Substitutions in a minibinder against a Sphingomonadales solute-binding protein

One methionine stood out on the target, an extracellular solute-binding protein from Sphingomonadales: it sat on a helix, surrounded by side chains from the second and third helices of a 66-residue minibinder. All structures and binding changes here were computed, not observed.

Target: MGSAIYYRVAALALMTMSVGGCTGGKRPFRMVQFCLSGPEEIPAFTSFMDGIAQEYRMEFTNRSGQTGDELRSMASDIKTVPVNERAVNIGANRGSAFSFGAGNLGLPADQIVIGFNGDDLATARPFADAVVTRLSSRWHVHEVPDGKGALPLPDCD

Starting binder: MTVREEALEALEEIEEEAEEKGIPFDPTLFAQLYYLIRKIEDDEELKKLIKKIREFFERKVKKLLQ

Computed backbone of the complex, before any changes:
């Protein structure tokens, strides 16, 4: 009973990688994760993804500042665990055809999770393949298996 | 039930209510909150966090109804 709650939470976190929860938490068809070398790499990562969005003529959304502010406000009294000081919450979509969403977990390490979605899999799947290939040239990318949450990577902690 | 289990259940209830009421939901924010609840060992800190989360959500609901 208690274990099922934790797995539901992890599954919901996976669903949050779709663009802004726009279809009621539709599960991404593919997710990957990797570690940034540190918080200082976040601007470079964000620019990397923004560049991909521009190349594919997608609408890019960056809510990282808002998410960070809200998290700090709610966790202002937490002393025994570091709170994410550099939230990442970005996404992009080309209509409903294909999209990505990305966020970070862990502190101070910056574990990035990216989910891919889209109603047109004939287009969305090759898009995801291209993005993952480009990500892999810069970071050590891991697949997130179906049915499991994005688990902490040891190298990010 | 442990305080952590109660906190996770409370966050899940908030997420369900947000969906029910059509309140803009930030899935990345909730993922970060679940992460914190799993890492916090101090029961009093968990209680404080859940209280703050409920207050945040209540403010969202109130703003939407204006």
């Amino acid at each position: 009973m208690g274990s099922a709650i934790y797995y539901r939470v992890a599954a919901l976190a996976l669903m949050t990688m779709s663009v802004g929860g726009c279809t009621g938490g539709k599960r991404p068809f593919r997710m990957v994760q990797f570690c940034l070398s540190g918080p200082e790499e976040i601007p470079a990562f964000t620019s990397f993804m923004d560049g991909i969005a521009q190349e594919y003529r997608m609408e890019f959304t960056n809510r990282s500042g808002q998410t960070g502010d809200e998290l700090r406000s709610m966790a202002s009294d937490i002393k025994t665990v570091p709170v994410n000081e550099r939230a990442v919450n970005i996404g992009a979509n080309r209509g409903s055809a294909f999209s990505f969403g990305a966020g970070n977990l862990g502190l101070p390490a910056d574990q990035i999770v990216i989910g891919f979605n889209g109603d047109d899999l004939a287009t969305a799947r090759p898009f995801a393949d291209a993005v993952v290939t480009r990500l892999s040239s810069r970071w050590h990318v891991h697949e997130v298996p179906d049915g499991k949450g994005a688990l902490p990577l040891p190298d990010c902690d | 039930m442990t305080v952590r289990e109660e906190a996770l259940e409370a966050l899940e209830e908030i997420e369900e209510e947000a969906e029910e009421k059509g309140i803009p939901f930030d899935p990345t924010l909730f993922a970060q909150l679940y992460y914190l609840i799993r890492k916090i060992e101090d029961d009093e800190e968990l209680k404080k966090l859940i209280k703050k989360i409920r207050e945040f959500f209540e403010r969202k609901v109130k703003k939407l109804l204006q």

That methionine was Met74. Below, substituted residues belong to the binder and the residues they touched belong to the target. Each candidate was made from, and compared with, the best design so far, the incumbent.

Candidate 1 changed glutamate 15 to tyrosine in helix 1, plus glutamine 32 to glutamate and leucine 36 to isoleucine in helix 2. Glu15 had touched Leu12, Gln32 had hydrogen-bonded to Asn104, and Leu36 had made only glancing contacts. The binder's predicted hold was about unchanged, so the incumbent stayed. Tyr15 still met Leu12, while Glu32 bonded to the Gly106 backbone instead of Asn104, perhaps an even trade.

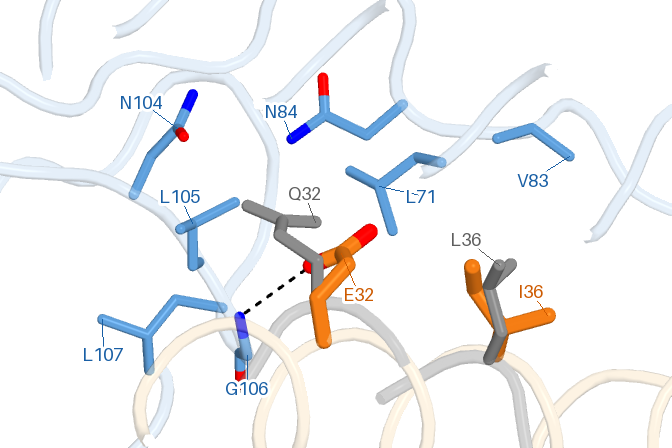
Glutamine 32 to glutamate and leucine 36 to isoleucine near Leu71, Asn104 and Gly106, with old side chains gray, new ones orange and target residues blue. Each close-up shows one of several predicted models, with close polar atoms joined by dashes; some don't hold up in repeat predictions, and the text doesn't count them.

Candidate 2 changed glutamate 5 to tyrosine and, in helix 3, lysine 52 to arginine. Glu5 had lacked a steady partner; Lys52 had lain against Met74, hydrogen-bonded to Ser76 and salt-bridged Asp77. The variant showed poorer predicted binding. Tyr5 reached Ile5, and Arg52 kept the salt bridge but lost the Ser76 bond, suggesting that charge alone was not enough.

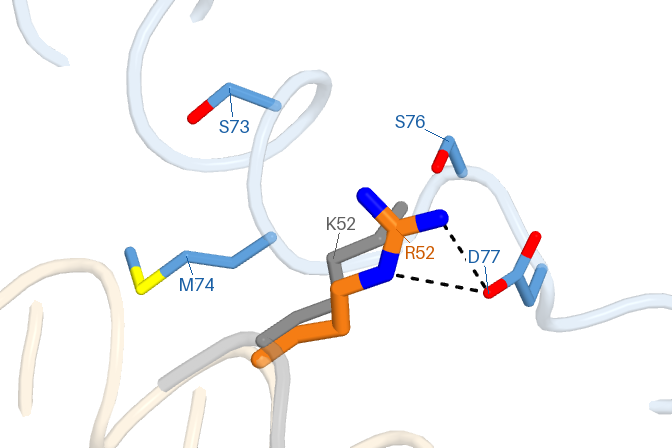
Lysine 52 to arginine beside target Met74, Ser76 and Asp77.

Candidate 3 changed leucine 36 to asparagine, glutamate 45 to phenylalanine and phenylalanine 56 to tryptophan. Leu36 had skirted nonpolar residues; in helix 3, Glu45 had hydrogen-bonded to the loop at Lys79 and Thr80, and Phe56 had covered Glu70 and Met74. Computed affinity fell sharply. No reliable pose emerged, though phenylalanine's inability to replace those hydrogen bonds may have contributed.

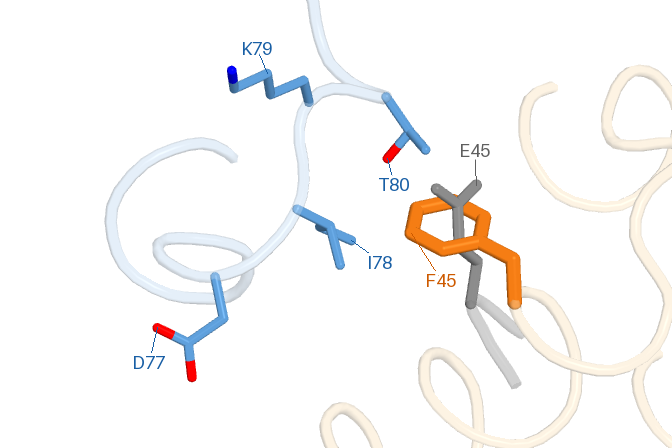
Glutamate 45 to phenylalanine beside target Lys79 and Thr80.

Candidate 4 changed leucine 49 to tryptophan and lysine 52 to serine in helix 3. Leu49 had rested on Met74 and Ala75, near Lys52's link to Asp77. Predicted binding deteriorated greatly. In a shifted pose, Trp49 reached Ile78 and Ser52 bonded to the Met74 backbone. The lost salt bridge, the bulky indole or both could have been responsible.

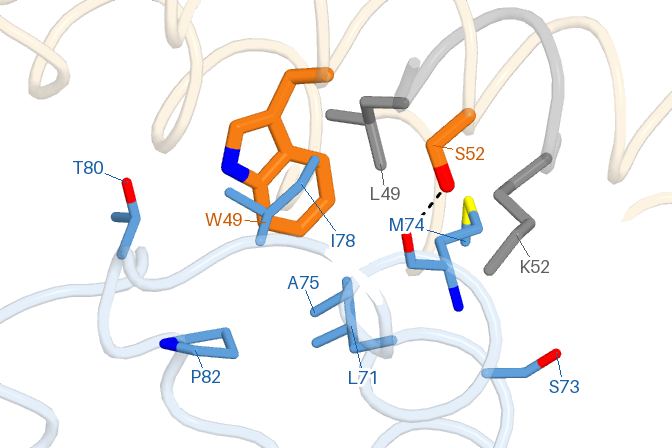
Leucine 49 to tryptophan and lysine 52 to serine near target Met74, Ala75 and Ile78.

Candidate 5 changed leucine 36 to methionine and leucine 49 to phenylalanine. Leu36 had only grazed Ala75 and its surroundings, while Leu49 had met Met74 and Ala75. The pair seemed to leave modelled affinity higher, and this became the incumbent. Met36 settled against Ala75, and Phe49 added Ile78. Fuller nonpolar packing, with the polar bonds intact, was the likely reason.

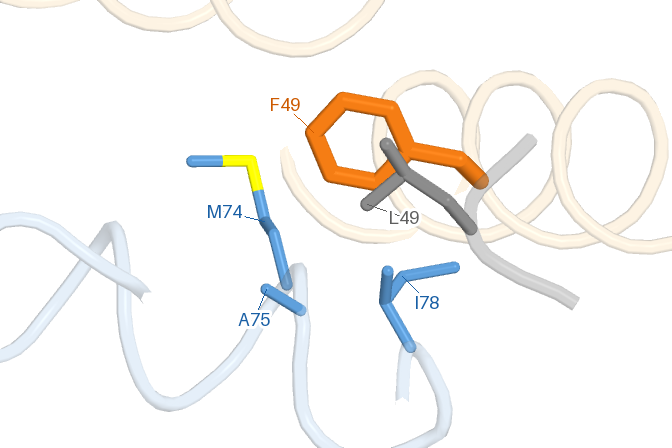
Leucine 49 to phenylalanine beside target Met74, Ala75 and Ile78.

Candidate 6 changed tyrosine 34 to phenylalanine and isoleucine 40 to leucine. Tyr34 had no steady contact in this incumbent; Ile40, in the loop after helix 2, had touched Ile78 and Val81. The predicted hold loosened. Leu40 kept both partners and added Thr80, but the binder shifted and its Met36 left Ala75, so side-chain shape may have mattered.

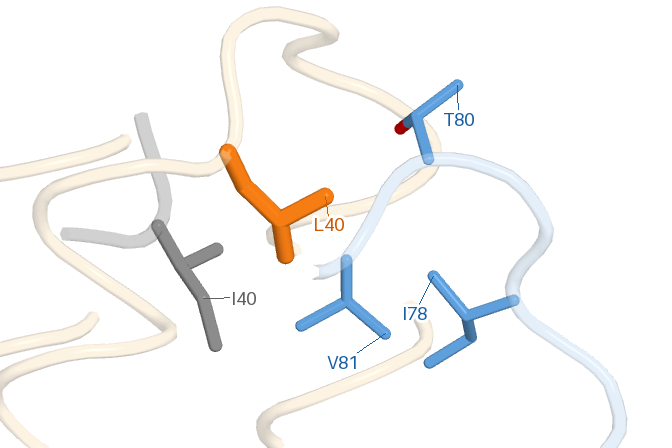
Isoleucine 40 to leucine near target Ile78, Thr80 and Val81.

Candidate 7 changed alanine 31 to threonine and tyrosine 35 to asparagine in helix 2, plus lysine 47 to glutamate. Ala31 had brushed Ala13, Tyr35 had lain on Gly106 and Leu107, and Lys47 had lacked a partner. The variant showed better predicted binding, and all three were kept. As the pose shifted, Thr31 met Leu105, Asn35 bonded to its backbone, and binder Lys39 bonded to the Leu107 backbone. This target loop may have suited small polar side chains; Glu47 made no steady contact.

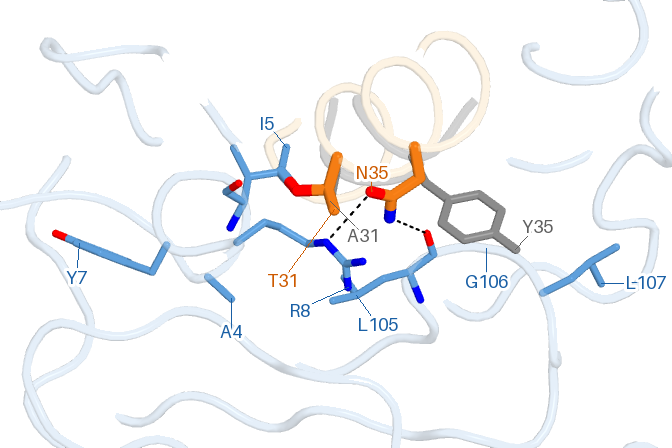
Alanine 31 to threonine and tyrosine 35 to asparagine near target Leu105, Gly106 and Leu107.

Candidate 8 changed glutamate 19 to asparagine and isoleucine 40 to glutamine. Of the two, only Ile40 had engaged the target, at Ile78 and Val81. Computed affinity fell steeply. Gln40 scarcely reached that loop, and binder Glu45 lost its Thr80 bond. A polar amide was probably a poor match for the greasy patch.

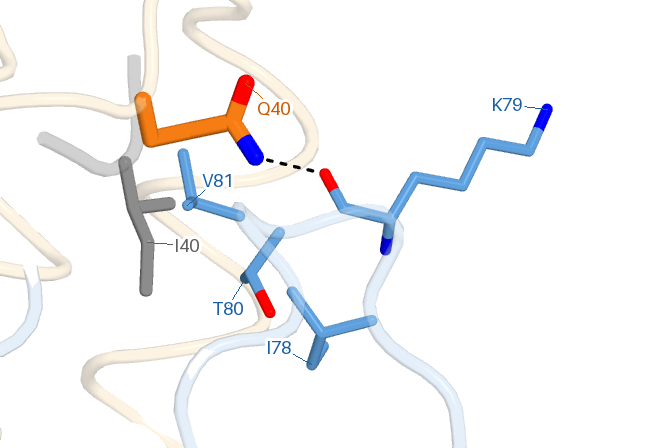
Isoleucine 40 to glutamine near target Ile78, Thr80 and Val81.

Candidate 9 changed glutamate 19 to lysine, phenylalanine 30 to tyrosine and phenylalanine 49 to arginine. Only Phe49 had made steady contacts, with Met74, Ala75 and Ile78. Binding was predicted to deteriorate badly. Arg49 lost Met74 and the pose moved, consistent with the cost of putting a charge against a nonpolar surface.

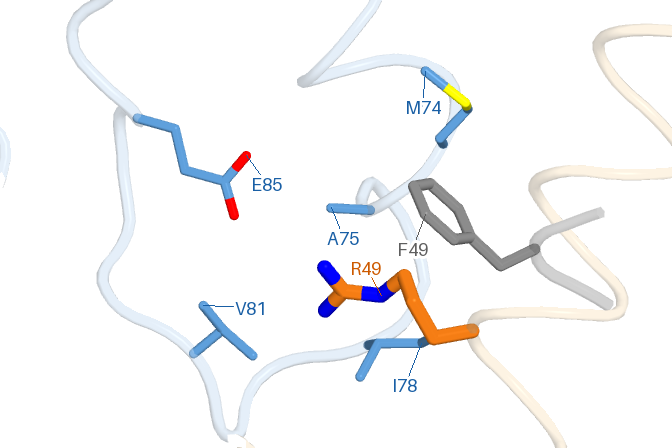
Phenylalanine 49 to arginine beside target Met74, Ala75 and Ile78.

Candidate 10 changed proline 24 to arginine, at a loop position without steady contacts, and phenylalanine 49 to glycine, removing the ring from Met74, Ala75 and Ile78. This appeared to leave modelled affinity far lower. The binder could not be placed with confidence; glycine presumably left a gap and weakened helix 3.

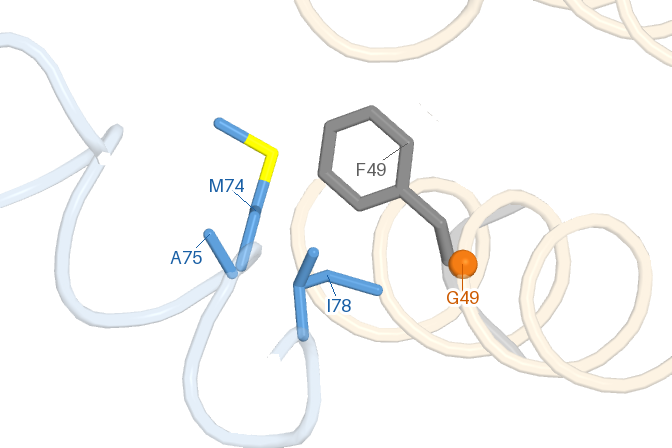
Phenylalanine 49 to glycine, overlaid on the earlier pose, near target Met74, Ala75 and Ile78.

Candidate 11 changed leucine 29 to serine and asparagine 35 to glutamate in helix 2. Leu29 had nestled among Glu70, Leu71 and Met74, and Asn35 had bonded to the Leu105 backbone. The predicted hold loosened greatly. With no dependable pose, the cause was a guess: serine offered little packing, and glutamate lacked asparagine's hydrogen-bond donor.

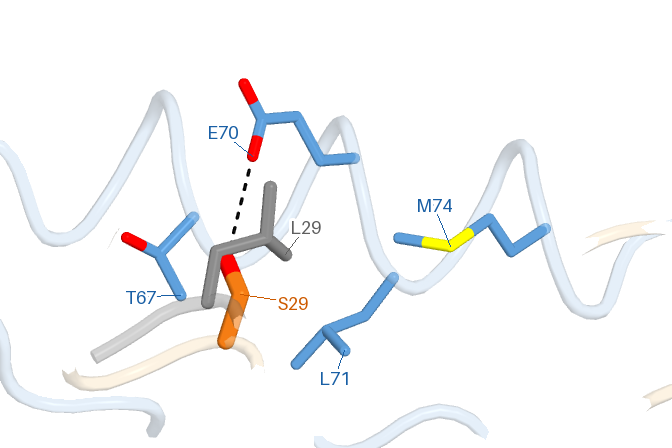
Leucine 29 to serine near target Glu70, Leu71 and Met74.

Candidate 12 changed phenylalanine 25 to tyrosine and glutamate 45 to aspartate. Loop residue Phe25 had no steady partner, while Glu45 had gripped Ile78, Lys79 and Thr80. The variant showed essentially unchanged predicted binding and was not kept. Tyr25 bonded to the Ala13 backbone and Asp45 retained the Thr80 bond, but binder Leu29 slipped off Glu70 and Met74, perhaps cancelling any gain.

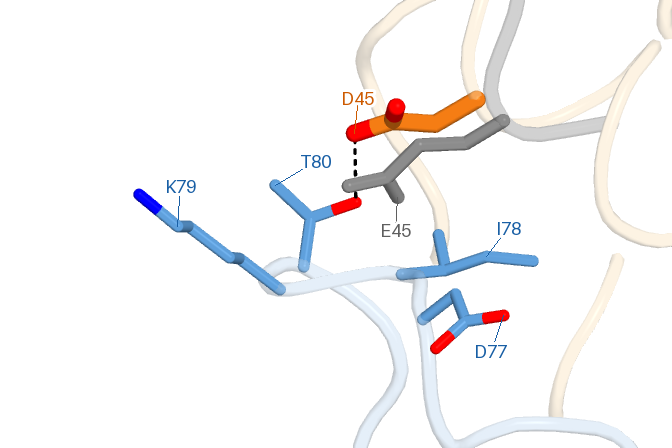
Glutamate 45 to aspartate beside target Ile78, Lys79 and Thr80.

Candidate 13 changed glutamate 15 to lysine, glutamate 45 to serine and isoleucine 53 to tryptophan. Glu15 by then had no steady contact, Glu45 had held the Thr80 loop, and Ile53 had touched Met74. Computed affinity dropped sharply, with no trustworthy pose. Serine may have been too short for the loop, or tryptophan too large beside Met74.

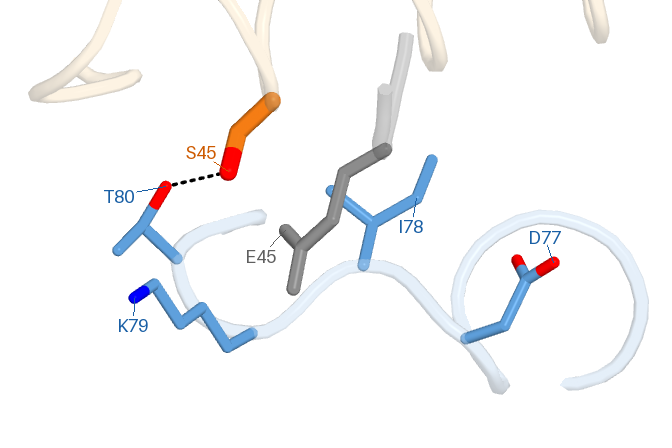
Glutamate 45 to serine beside target Ile78, Lys79 and Thr80.

Candidate 14 changed threonine 28 to valine and methionine 36 back to leucine, both in helix 2. Thr28 had touched Asn89, and Met36 had touched Ala75. Predicted binding improved, giving a new incumbent. Val28 stayed on Asn89, while Leu36, in a shifted pose, now pressed against Ile78 and Val83. Either that packing or the removal of threonine's hydroxyl could have helped.

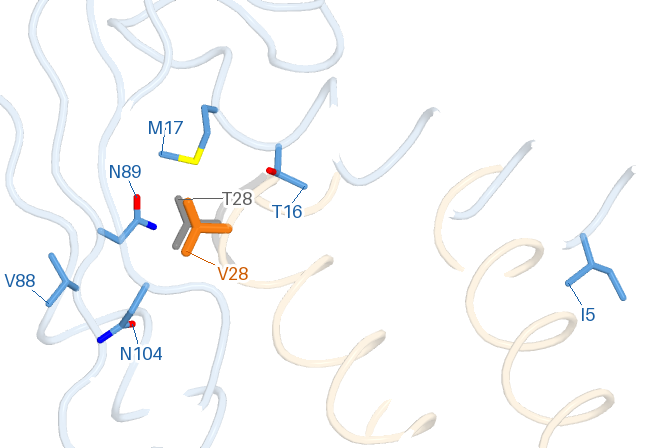
Threonine 28 to valine near target Val88 and Asn89.

Candidate 15 changed glutamine 32 to histidine, arginine 38 to glutamate and aspartate 42 to asparagine. Gln32 had hydrogen-bonded to Asn84 and Asn104; Arg38 had grazed Val9, and Asp42 had grazed Thr80. The set seemed to leave modelled affinity lower. His32 packed more widely but lacked the Asn84 bond, and binder Lys39 lost its Leu107 bond. Extra packing apparently did not repay those losses.

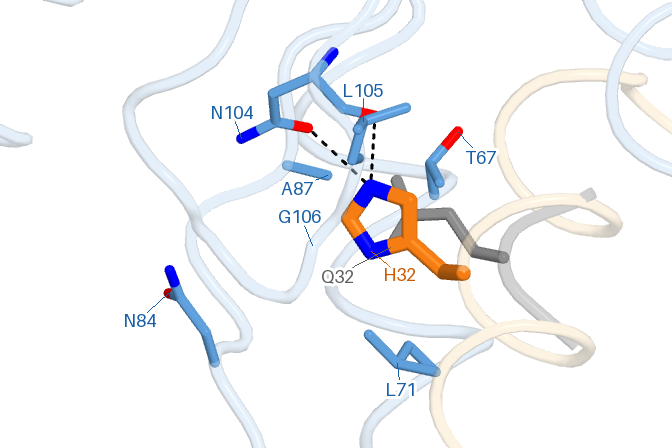
Glutamine 32 to histidine near target Leu71, Asn84 and Asn104.

Candidate 16 changed leucine 33 to histidine in helix 2 and arginine 59 to tryptophan in helix 3. Leu33 had leaned on Met74, whereas Arg59 had hardly reached Ser73. The predicted hold became far looser, and the pose was uncertain. A polar ring beside Met74 was one plausible cause.

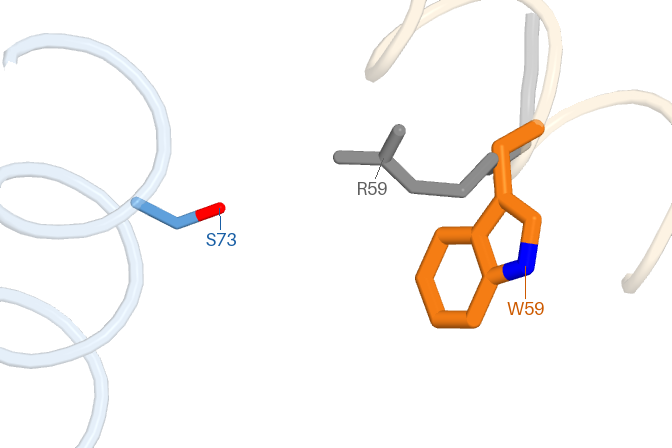
Arginine 59 to tryptophan, overlaid on the earlier pose, near target Ser73.

Candidate 17 changed proline 27 to serine, leucine 33 to glutamate and leucine 36 to isoleucine. Pro27 had brushed Ser18, Leu33 had met Met74, and Leu36 had met Ile78 and Val83. The variant showed much poorer predicted binding and no reliable pose. Isoleucine 36 had appeared tolerable in candidate 1, making the charge beside Met74 a likelier culprit.

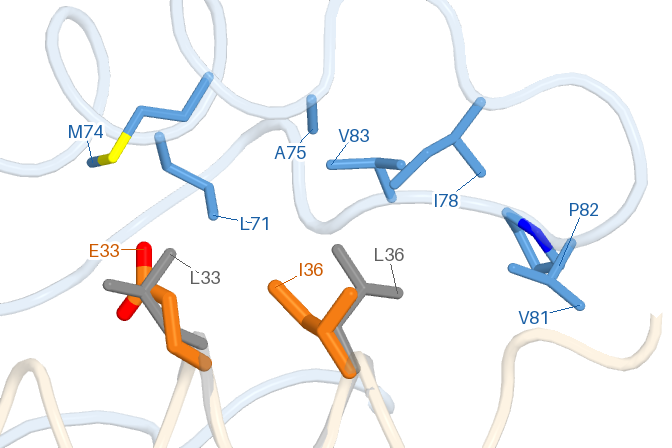
Leucine 36 to isoleucine and leucine 33 to glutamate, overlaid on the earlier pose, near target Met74, Ile78 and Val83.

Candidate 18 changed valine 28 to methionine and leucine 33 to isoleucine, at positions touching Asn89 and Met74 respectively. Computed affinity fell. Both contacts survived and Met28 added Ala102 and Gly103, so the contacts did not explain the decline.

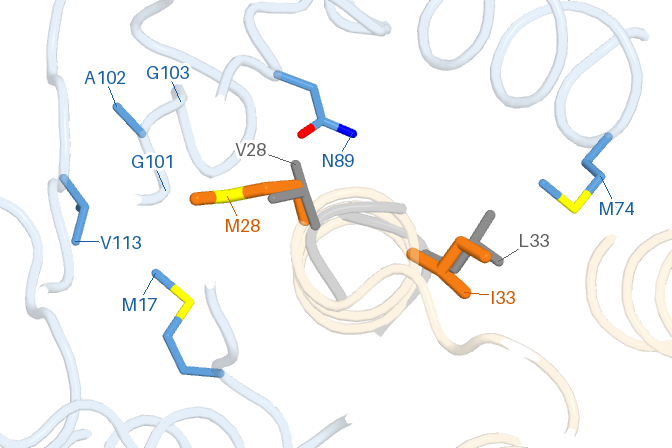
Valine 28 to methionine and leucine 33 to isoleucine near target Met74, Asn89 and Ala102.

The best design was candidate 14, predicted to bind far better than the start, with a confidently modelled interface. Its new residues were Val28, Thr31, Asn35, Glu47 and Phe49.

Final binder: MTVREEALEALEEIEEEAEEKGIPFDPVLFTQLYNLIRKIEDDEELEKFIKKIREFFERKVKKLLQ

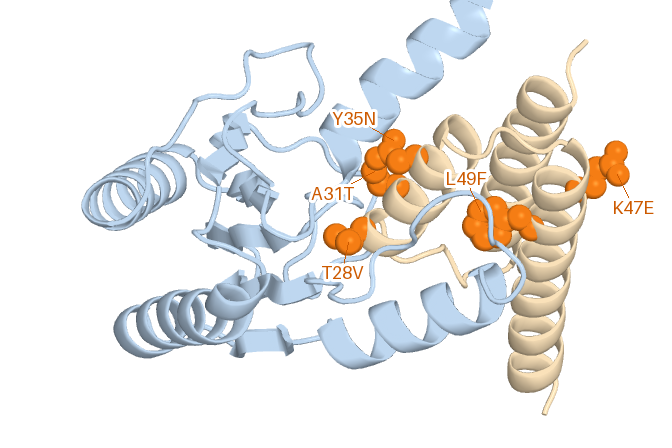
The final complex, with the target pale blue, the binder pale orange and side chains differing from the start as orange spheres.

The predictions favored a nonpolar cradle for target Met74, built from binder Leu29, Leu33, Phe49, Ile53 and Phe56, with Leu36 and Ile40 extending it to target Ile78 and a compact Val28 against target Asn89. Around this they favored well-placed polar groups on the binder: Gln32 for target Asn84 and Asn104, Thr31 and Asn35 for target Leu105, a carboxylate at 45 for target Thr80, and Lys52 for target Ser76 and Asp77. They disfavored candidates with polar or charged residues at binder positions 29, 33, 40 or 49, glycine at 49, or tryptophan around the methionine. Because substitutions always came in groups, each single-position preference remained an inference.